The target is RecQ mediated genome instability 2 from Anolis.

Target sequence: MAQGAPRPSPSSSTSPPPVKVLASQLRRCCRRDPVDGWLLDRAEFGRRALAVPVVWMQGKVLSVEAGPGGGAVRLRDGSGCFVAEGAGGVPKGRPCLHAGKYVMVLGLVRSCGPGEPTLRALKLTDLSGNPLNEASWEAEVEELHRRVLP

Starting binder: MKTKEEVEKIYEEFKNQSKSKEEVLEKLKKLISELEIELYEAYIKGNPLSQEEIIKEIFILMDFYEDLQ

Predicted structure:
């Protein structure tokens, strides 16, 4: 049953807040057009696609590369790997930049696939002190898309 | 919409009400989760000012969470 027009909610004048995503979801995004950014397919949750210019992701740090512009950090969640560029340049980024740390990354989506998704890091938060953060992340993402975001 | 000072007071109350660091972290996580629901509700209603203010509160609480753990 296809609908002729999508329901306009939320308003087109309101930017989406940061959306929780897994690496595998982001890898499957497509470029909607140059202005509107990346479009997240949410059919597995029974939801319409959603523009996701800014995301929250969590992952275990696999490797850190120093470099101009703050370098890059490669991370892994339960679904795949992603890269956060500029991580060394964000406030409080340095304590999170060790392999084995579990971190949340707020980031602008820079690319989605076919390789590893890449973000420009805006904020890092060290979540290593409570292992339940990692254990609950996939469920938190699923809950957001199934029950919270139309 | 809470000021930074109001959010700091809530954090101090959590510390005073708790017997352990783990209890404070649980309270912080619960409040962050409640604010995330409010954030997405503000988005659905098309209220961008509320969104910005809620995300600032979440960031402050996340910083407290990180510092405490």
């Amino acid at each position: 049953m296809a609908q002729g027009a999508p329901r306009p909610s939320p308003s087109s004048s309101t930017s989406p807040p940061p959306v929780k995503v897994l690496a595998s979801q982001l890898r499957r995004c497509c470029r909607r057009d140059p202005v509107d950014g990346w479009l997240l397919d949410r059919a597995e949750f029974g939801r319409r696609a959603l523009a996701v210019p800014v995301v929250w992701m969590q992952g275990k740090v696999l490797s850190v590369e120093a470099g101009p512009g703050g370098g890059a950090v490669r991370l892994r969640d339960g679904s795949g790997c992603f890269v956060a560029e500029g991580a060394g340049g964000v406030p409080k980024g340095r304590p999170c930049l060790h392999a084995g740390k579990y971190v949340m990354v707020l980031g602008l989506v820079r690319s989605c696939g076919p390789g590893e998704p890449t973000l420009r890091a805006l904020k890092l938060t060290d979540l290593s002190g409570n292992p339940l953060n990692e254990a609950s992340w996939e469920a938190e993402v699923e809950e957001l898309h199934r029950r919270v975001l139309p | 919409m809470k000021t930074k000072e109001e959010v700091e007071k809530i954090y101090e109350e959590f510390k005073n009400q708790s017997k352990s660091k783990e209890e404070v972290l649980e309270k912080l996580k619960k409040l962050i989760s409640e604010l995330e629901i409010e954030l997405y509700e503000a988005y659905i209603k098309g209220n961008p000012l509320s969104q910005e203010e809620i995300i600032k509160e979440i960031f402050i609480l996340m910083d407290f969470y990180e510092d405490l753990q």

All structures and outcomes here are computed predictions, and none has been checked by experiment.

## Trial 1: Positions 44, 51 and 66

With Ile44Leu + Gln51Met + Glu66Arg in the binder, predicted affinity falls. Glu66, on helix 3, lies against target Thr125 and hydrogen-bonds to the backbone of target Asp126. Arginine loses that bond and brings a positive charge near target Lys92, a plausible source of repulsion. Leu44 keeps the contact with target Pro150, and Met51 settles against target Thr14 and Pro17. The starting design remains the running best.

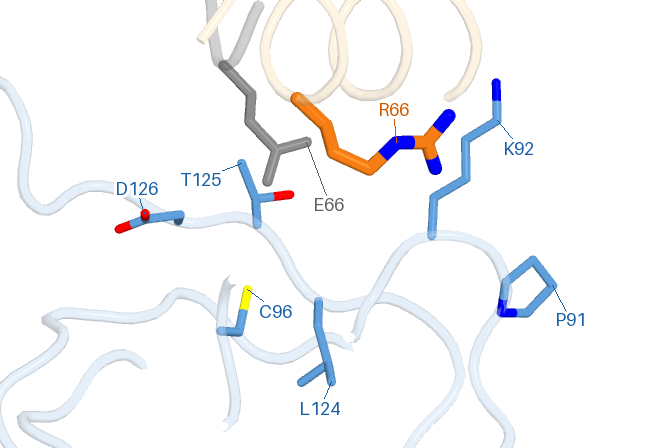
Glu66Arg near target Lys92, Thr125 and Asp126, with the old side chain gray, the new one orange and target residues blue. In every panel, a dashed line is a polar contact in that particular model; some don't hold up in repeat predictions, and the text doesn't count them.

## Trial 2: Positions 36, 39 and 44

Glu36Arg + Leu39Ala + Ile44Val, all on helix 2, makes the modelled interaction far weaker. The variant cannot be placed reliably, so only the old contacts offer clues. Glu36 forms a salt bridge with target Lys20, which arginine would be expected to repel. The other swaps shrink the side chains resting on target Pro17 and Pro150.

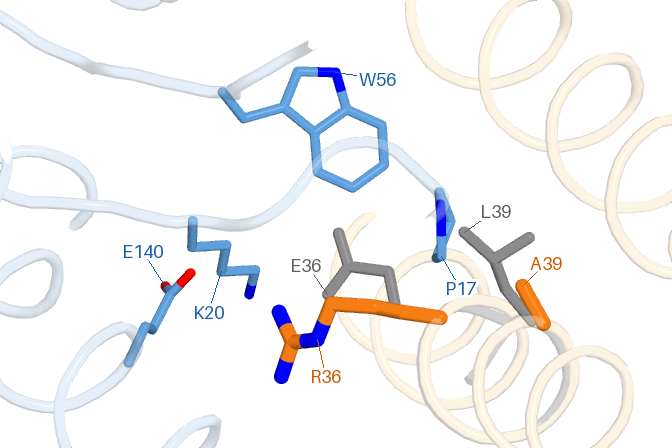
Glu36Arg and Leu39Ala overlaid on the earlier pose, near target Pro17, Lys20 and Trp56.

## Trial 3: Positions 46, 63 and 65

Gly46Leu + Asp63Trp + Tyr65Gln leaves predicted affinity about the same, and the swaps are not kept. Helix 3 gives up the salt bridge from Asp63 to target Lys123, along with Tyr65's contacts with target Leu127 and Asn133. Leu46, in a loop, only grazes the target. Binder Lys29 gains a hydrogen bond to target Asn133, which may offset some of the loss.

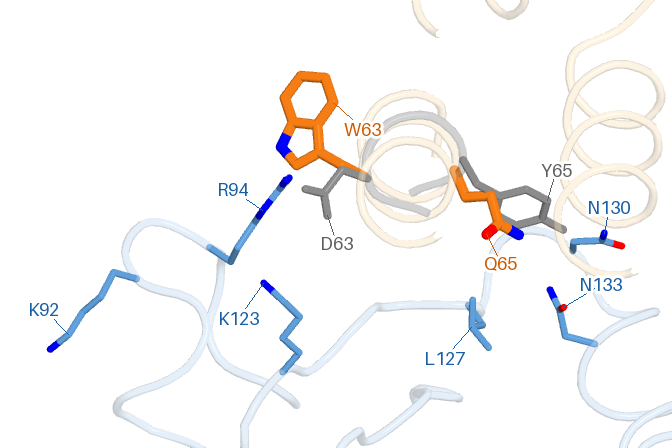
Tyr65Gln and Asp63Trp beside target Lys123, Leu127 and Asn133.

## Trial 4: Positions 39, 48 and 67

The predicted effect of Leu39Glu + Pro48Lys + Asp67Arg is neutral, so the running best stands. Glu39 still rests on target Pro17, perhaps through the nonpolar stem of its side chain. On helix 3, Lys48 reaches target Thr14, while Arg67 finds no lasting partner. Elsewhere, gains and losses may cancel: binder Ile37 picks up target Val148, but binder Tyr40 loses several contacts, including its hydrogen bond to the backbone of target Pro18.

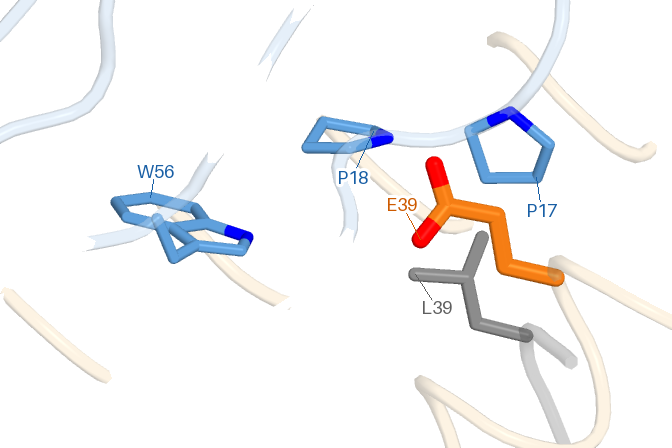
Leu39Glu with target Pro17, Pro18 and Trp56.

## Trial 5: Positions 29, 63 and 69

A binder carrying Lys29Arg + Asp63Ser + Gln69Arg is far less likely to bind, by the model. Arg29, on helix 2, keeps lysine's charge but loses its salt bridge to target Glu140, and Ser63 drops the bridge to target Lys123. At the binder's end, Arg69 trades hydrogen bonds to the target backbone for a bridge to target Asp126, close to the like charge of target Lys101. These costs may add up.

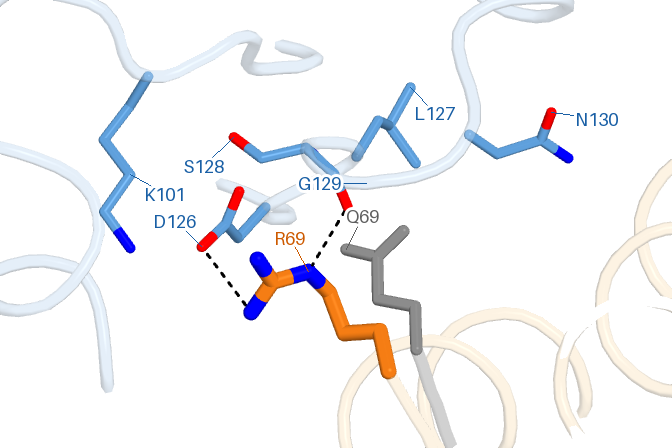
Gln69Arg among target Lys101, Asp126, Ser128 and Gly129.

## Trial 6: Positions 51, 55 and 62

With Gln51Met + Ile55Leu + Met62Gln, all on helix 3, predicted affinity rises, and this becomes the running best. Gln51 and Ile55 only brush the target, whereas Met51 lies against target Pro17 and Leu55 against target Pro18 and Trp56. Proline and tryptophan rings offer nonpolar surfaces, so covering them plausibly helps. Gln62 keeps target Met104 and exchanges target Trp56 for Lys123. No single swap can be credited.

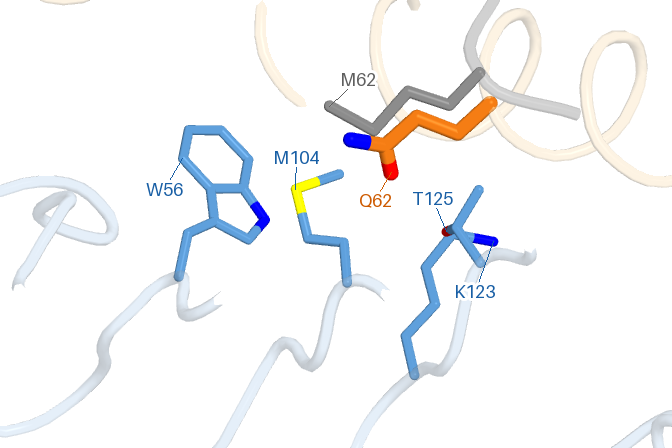
Met62Gln near target Trp56, Met104 and Lys123.

## Trial 7: Positions 36, 65 and 66

Glu36Ala + Tyr65Leu + Glu66Lys has a strongly negative predicted effect and is dropped. No dependable arrangement of the complex emerges. Alanine cannot replace Glu36's salt bridge to target Lys20, and leucine lacks the hydroxyl for Tyr65's hydrogen bond to target Asn133. Lys66 might also meet the repulsion from target Lys92 suspected in trial 1.

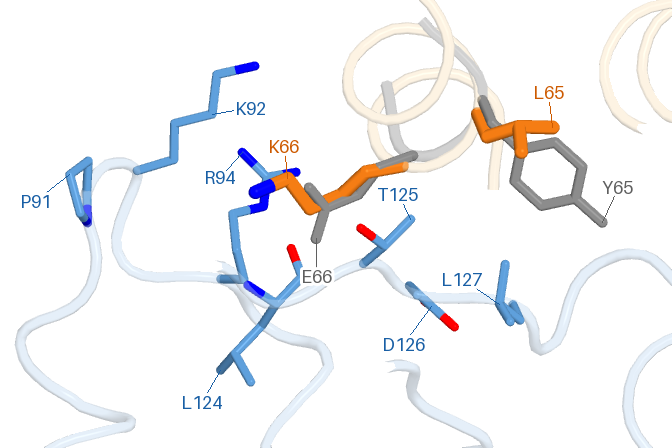
Glu66Lys and Tyr65Leu overlaid on the earlier pose, near target Lys92, Asp126 and Leu127.

## Trial 8: Positions 26, 58 and 66

After Glu26Asp + Ile58Ser + Glu66Gln, the modelled interaction is about as strong as before, and the running best stays. Ser58, on helix 3, loses isoleucine's contact with target Trp56. In possible compensation, the neutral amide of Gln66 hydrogen-bonds to the target backbone at Lys92 and Asp126, and binder Gln62 gains a bond to target Thr125. Asp26, on helix 2, hardly reaches the target.

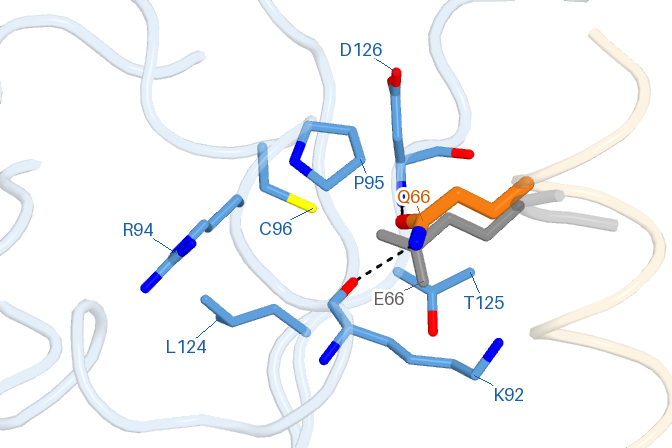
Glu66Gln with target Lys92, Pro95, Thr125 and Asp126.

## Trial 9: Positions 25, 36 and 40

With Leu25Lys + Glu36Arg + Tyr40Phe on helix 2, predicted affinity falls sharply, and the binder's placement becomes uncertain. Lys25 puts a charge where leucine meets target Gly129, and Phe40 lacks the hydroxyl for bonding to the backbone of target Pro18. Arg36 again reverses the charge facing target Lys20. Each variant lacking Glu36 has fared very badly, suggesting that its salt bridge matters, although it is never changed alone.

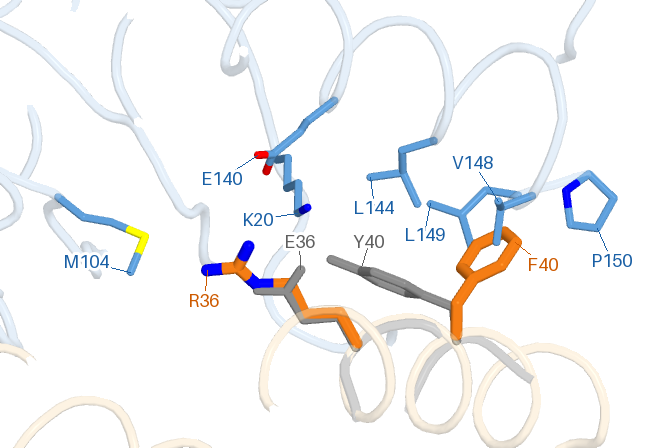
Tyr40Phe and Glu36Arg overlaid on the earlier pose, near target Lys20, Leu144 and Val148.

## Trial 10: Positions 51, 59 and 66

Met51Leu + Phe59Asp + Glu66Asp makes little predicted difference and is not adopted. Leu51 covers target Pro17 as methionine does. On helix 3, Asp59 replaces phenylalanine's packing against target Leu106 and Lys123 with a salt bridge and a backbone hydrogen bond to that lysine. Asp66 retains only target Thr125. Binder Lys29 loses its bridge to target Glu140, so that pairing appears dispensable here.

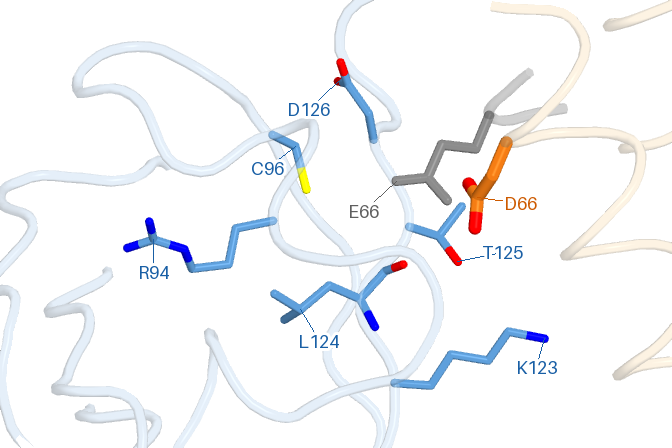
Glu66Asp beside target Lys123, Thr125 and Asp126.

## Trial 11: Positions 40, 44 and 66

Tyr40Gln + Ile44Trp + Glu66Ser makes the modelled interaction stronger, and all three swaps carry forward. Gln40 gives up target Leu144 but preserves tyrosine's other contacts, including the hydrogen bond to the backbone of target Pro18. The broad ring of Trp44 reaches target Leu50 as well as Pro150, and small, neutral Ser66 bonds to the backbone of target Asp126. Together these may outweigh the loss of a salt bridge between binder Asp67 and target Lys92.

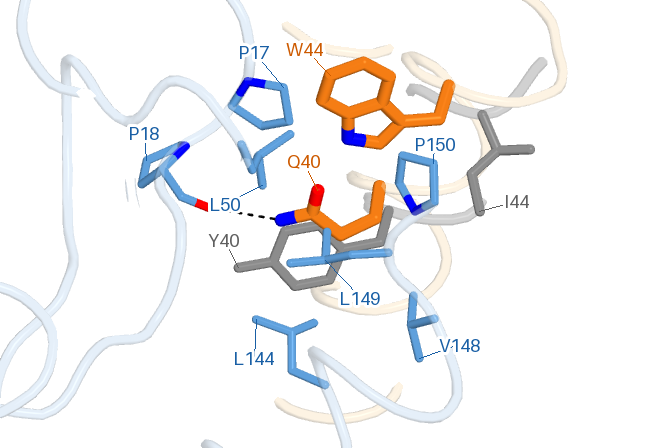
Tyr40Gln and Ile44Trp among target Pro18, Leu50, Leu149 and Pro150.

## Trial 12: Positions 43, 44 and 66

Tyr43Phe + Trp44Ile + Ser66Arg leaves the design far less likely to bind, by the model, with no trustworthy structure to inspect. Returning to Ile44 probably forfeits target Leu50, and Arg66 may disrupt serine's backbone bond while approaching target Lys92. Phe43, on helix 2, removes only a hydroxyl from the ring lying along target Ser15, Pro16 and Pro17.

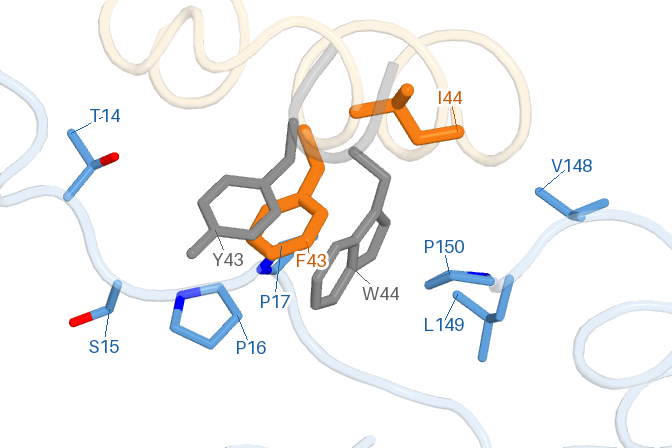
Tyr43Phe and Trp44Ile overlaid on the earlier pose, near target Pro16, Pro17 and Pro150.

## Trial 13: Positions 49, 63 and 65

For Leu49Asp + Asp63Tyr + Tyr65Arg, the predicted effect is strongly negative. Tyr63 loses aspartate's salt bridges to target Lys92 and Lys123, while position 49 has no stable contact either way. The binder shifts: Arg65 now pairs with target Glu140 in place of binder Lys29, and binder Gln40 loses its hold on target Pro17 and Pro18. The new salt bridge seems a poor return for what is disturbed.

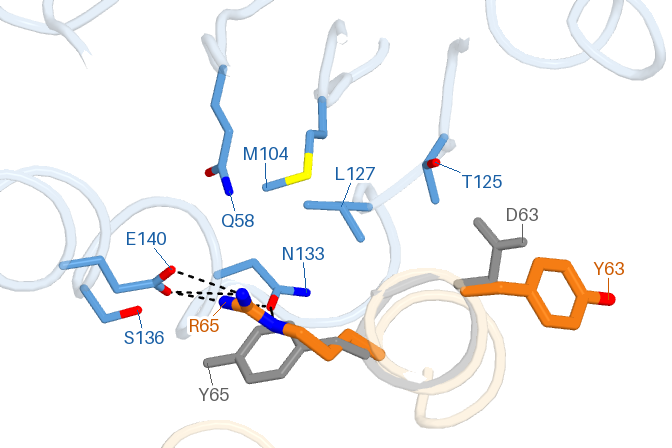
Tyr65Arg and Asp63Tyr near target Leu127, Asn133 and Glu140, with the old binder overlaid on the new pose.

## Trial 14: Positions 39, 43 and 44

Under Leu39Phe + Tyr43Arg + Trp44Met, the modelled interaction gets much weaker. The new contacts cannot be established, so any explanation is tentative. Rigid Phe39 may crowd target Pro17 and Trp56, Arg43 removes an aromatic face from target Pro16 and Pro17, and Met44 offers less surface for spanning target Leu50 and Pro150.

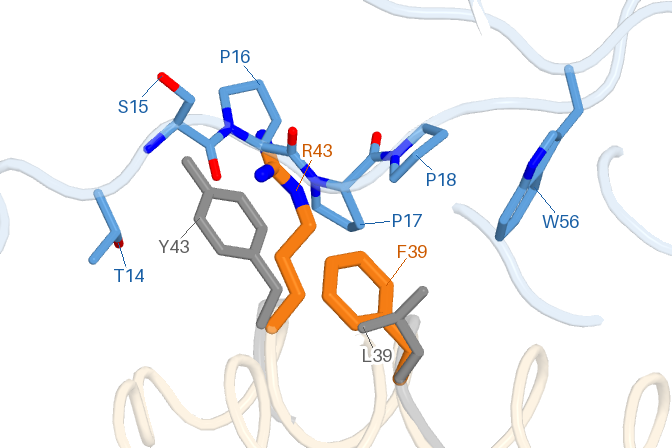
Tyr43Arg and Leu39Phe overlaid on the earlier pose, near target Pro16, Pro17 and Trp56.

## Trial 15: Positions 43, 49 and 66

With Tyr43Phe + Leu49Phe + Ser66His, predicted affinity holds steady, and the design from trial 11 remains the running best. Phe43 lies along target Thr14 through Pro17, suggesting that the ring matters more than the hydroxyl. His66 preserves the bond to the backbone of target Asp126, and Phe49 finds no lasting partner. This points toward Trp44Ile or Ser66Arg as the trouble in trial 12.

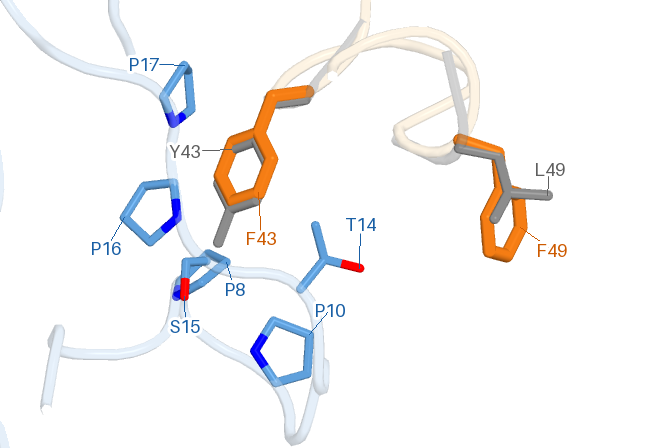
Tyr43Phe and Leu49Phe with target Thr14, Ser15, Pro16 and Pro17.

## Trial 16: Positions 11, 22 and 39

Tyr11Phe + Glu22Ile + Leu39Met has a positive predicted effect and becomes the running best. Met39 keeps target Pro17 and Trp56 and adds Pro18, perhaps because its unbranched chain can bend among the rings. Ile22, on helix 2, meets target Asn130 where glutamate has no stable contact, and binder Ile37 and Glu52 pick up target Val148 and Thr14, respectively. Phe11, on helix 1, stays off the interface. The gain may be shared among the swaps.

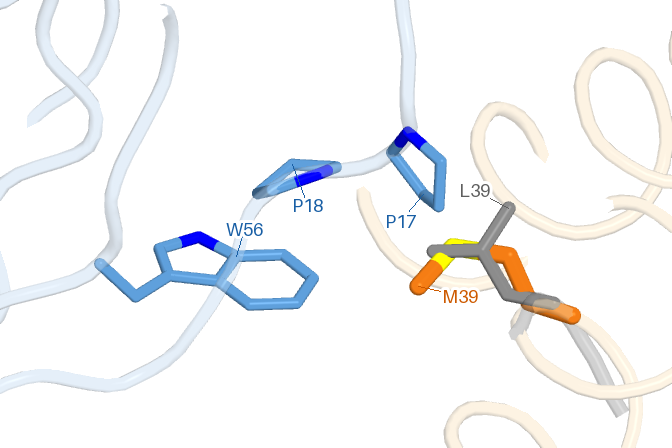
Leu39Met beside target Pro17, Pro18 and Trp56.

## Trial 17: Positions 52, 63 and 65

Glu52Lys + Asp63Ser + Tyr65Phe, on helix 3, weakens the modelled interaction and is set aside. Lys52 still touches target Thr14, but Ser63 loses the bridges to target Lys92 and Lys123. Phe65 keeps target Leu127 without the hydrogen bond to target Asn133, and binder Ser66 loses its backbone bond too. Since trial 3 tolerates swaps at both 63 and 65, their cost probably depends on the replacements and their surroundings.

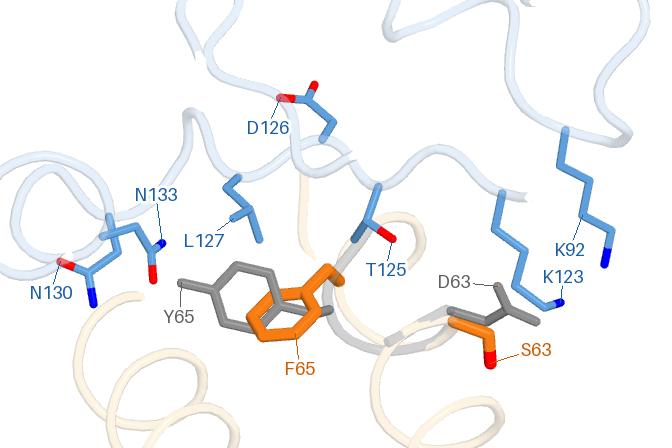
Tyr65Phe and Asp63Ser near target Lys92, Lys123, Leu127 and Asn133.

## Trial 18: Positions 39, 44 and 52

With Met39Gln + Trp44Phe + Glu52Lys, predicted affinity falls. Polar Gln39 retains target Pro17 but loses Pro18 and Trp56. The smaller Phe44 touches target Leu149 and Pro150 but misses Leu50, and Lys52 lets go of target Thr14. Thinner nonpolar packing along helix 2 is a likely reason, even though binder Phe59 and Gln62 now reach target Trp56.

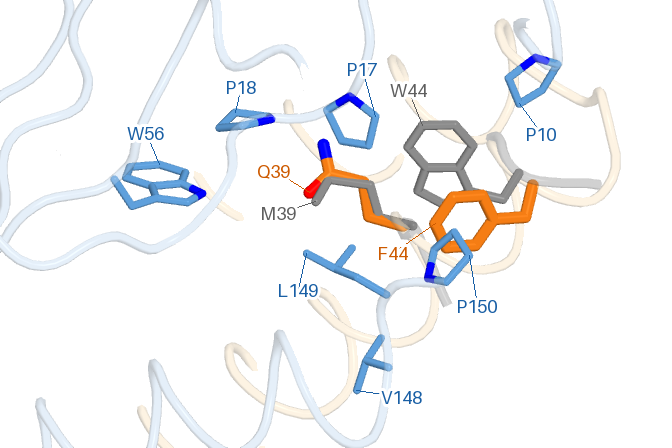
Trp44Phe and Met39Gln among target Pro17, Trp56, Leu149 and Pro150.

## The resulting design

The overall best comes from trial 16 and is far more likely to bind than the start, by the model. It combines the swaps of trials 6, 11 and 16: Tyr11Phe + Glu22Ile + Leu39Met + Tyr40Gln + Ile44Trp + Gln51Met + Ile55Leu + Met62Gln + Glu66Ser.

Final binder: MKTKEEVEKIFEEFKNQSKSKIEVLEKLKKLISELEIEMQEAYWKGNPLSMEEILKEIFILQDFYSDLQ

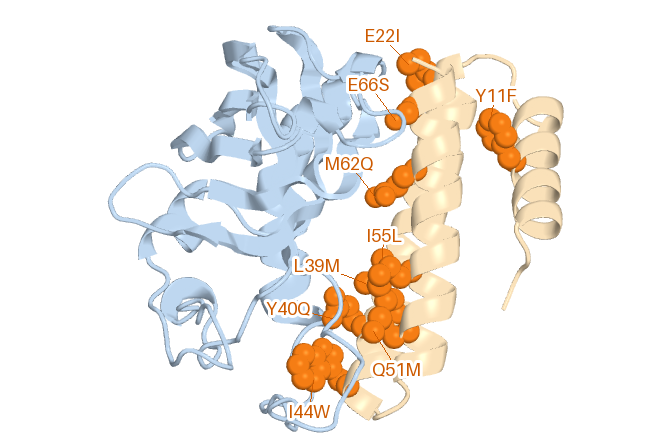
The whole final complex, with the target pale blue, the binder pale orange and side chains that differ from the start as orange spheres.

## What this target wants

The predictions favor nonpolar cover for target Pro17, Pro18 and Trp56, supplied from helices 2 and 3 by binder Met39, Met51 and Leu55. They also favor an aromatic ring at binder position 43 and tryptophan at 44, spanning target Leu50 and Pro150.

Around this packing, the preferred binder keeps Glu36 opposite target Lys20 and offers hydrogen bonds to the target backbone from Gln40 and a neutral polar residue such as Ser66. Binder Lys29, Asp63 and Tyr65 seem worth retaining, although their contacts are sometimes lost without a net predicted cost.

The predictions argue against removing the acid at binder position 36, placing arginine or lysine at 66, putting arginine in place of the rings at 43 or 65, and shrinking Trp44. Because every swap comes with others, each of these preferences remains an inference.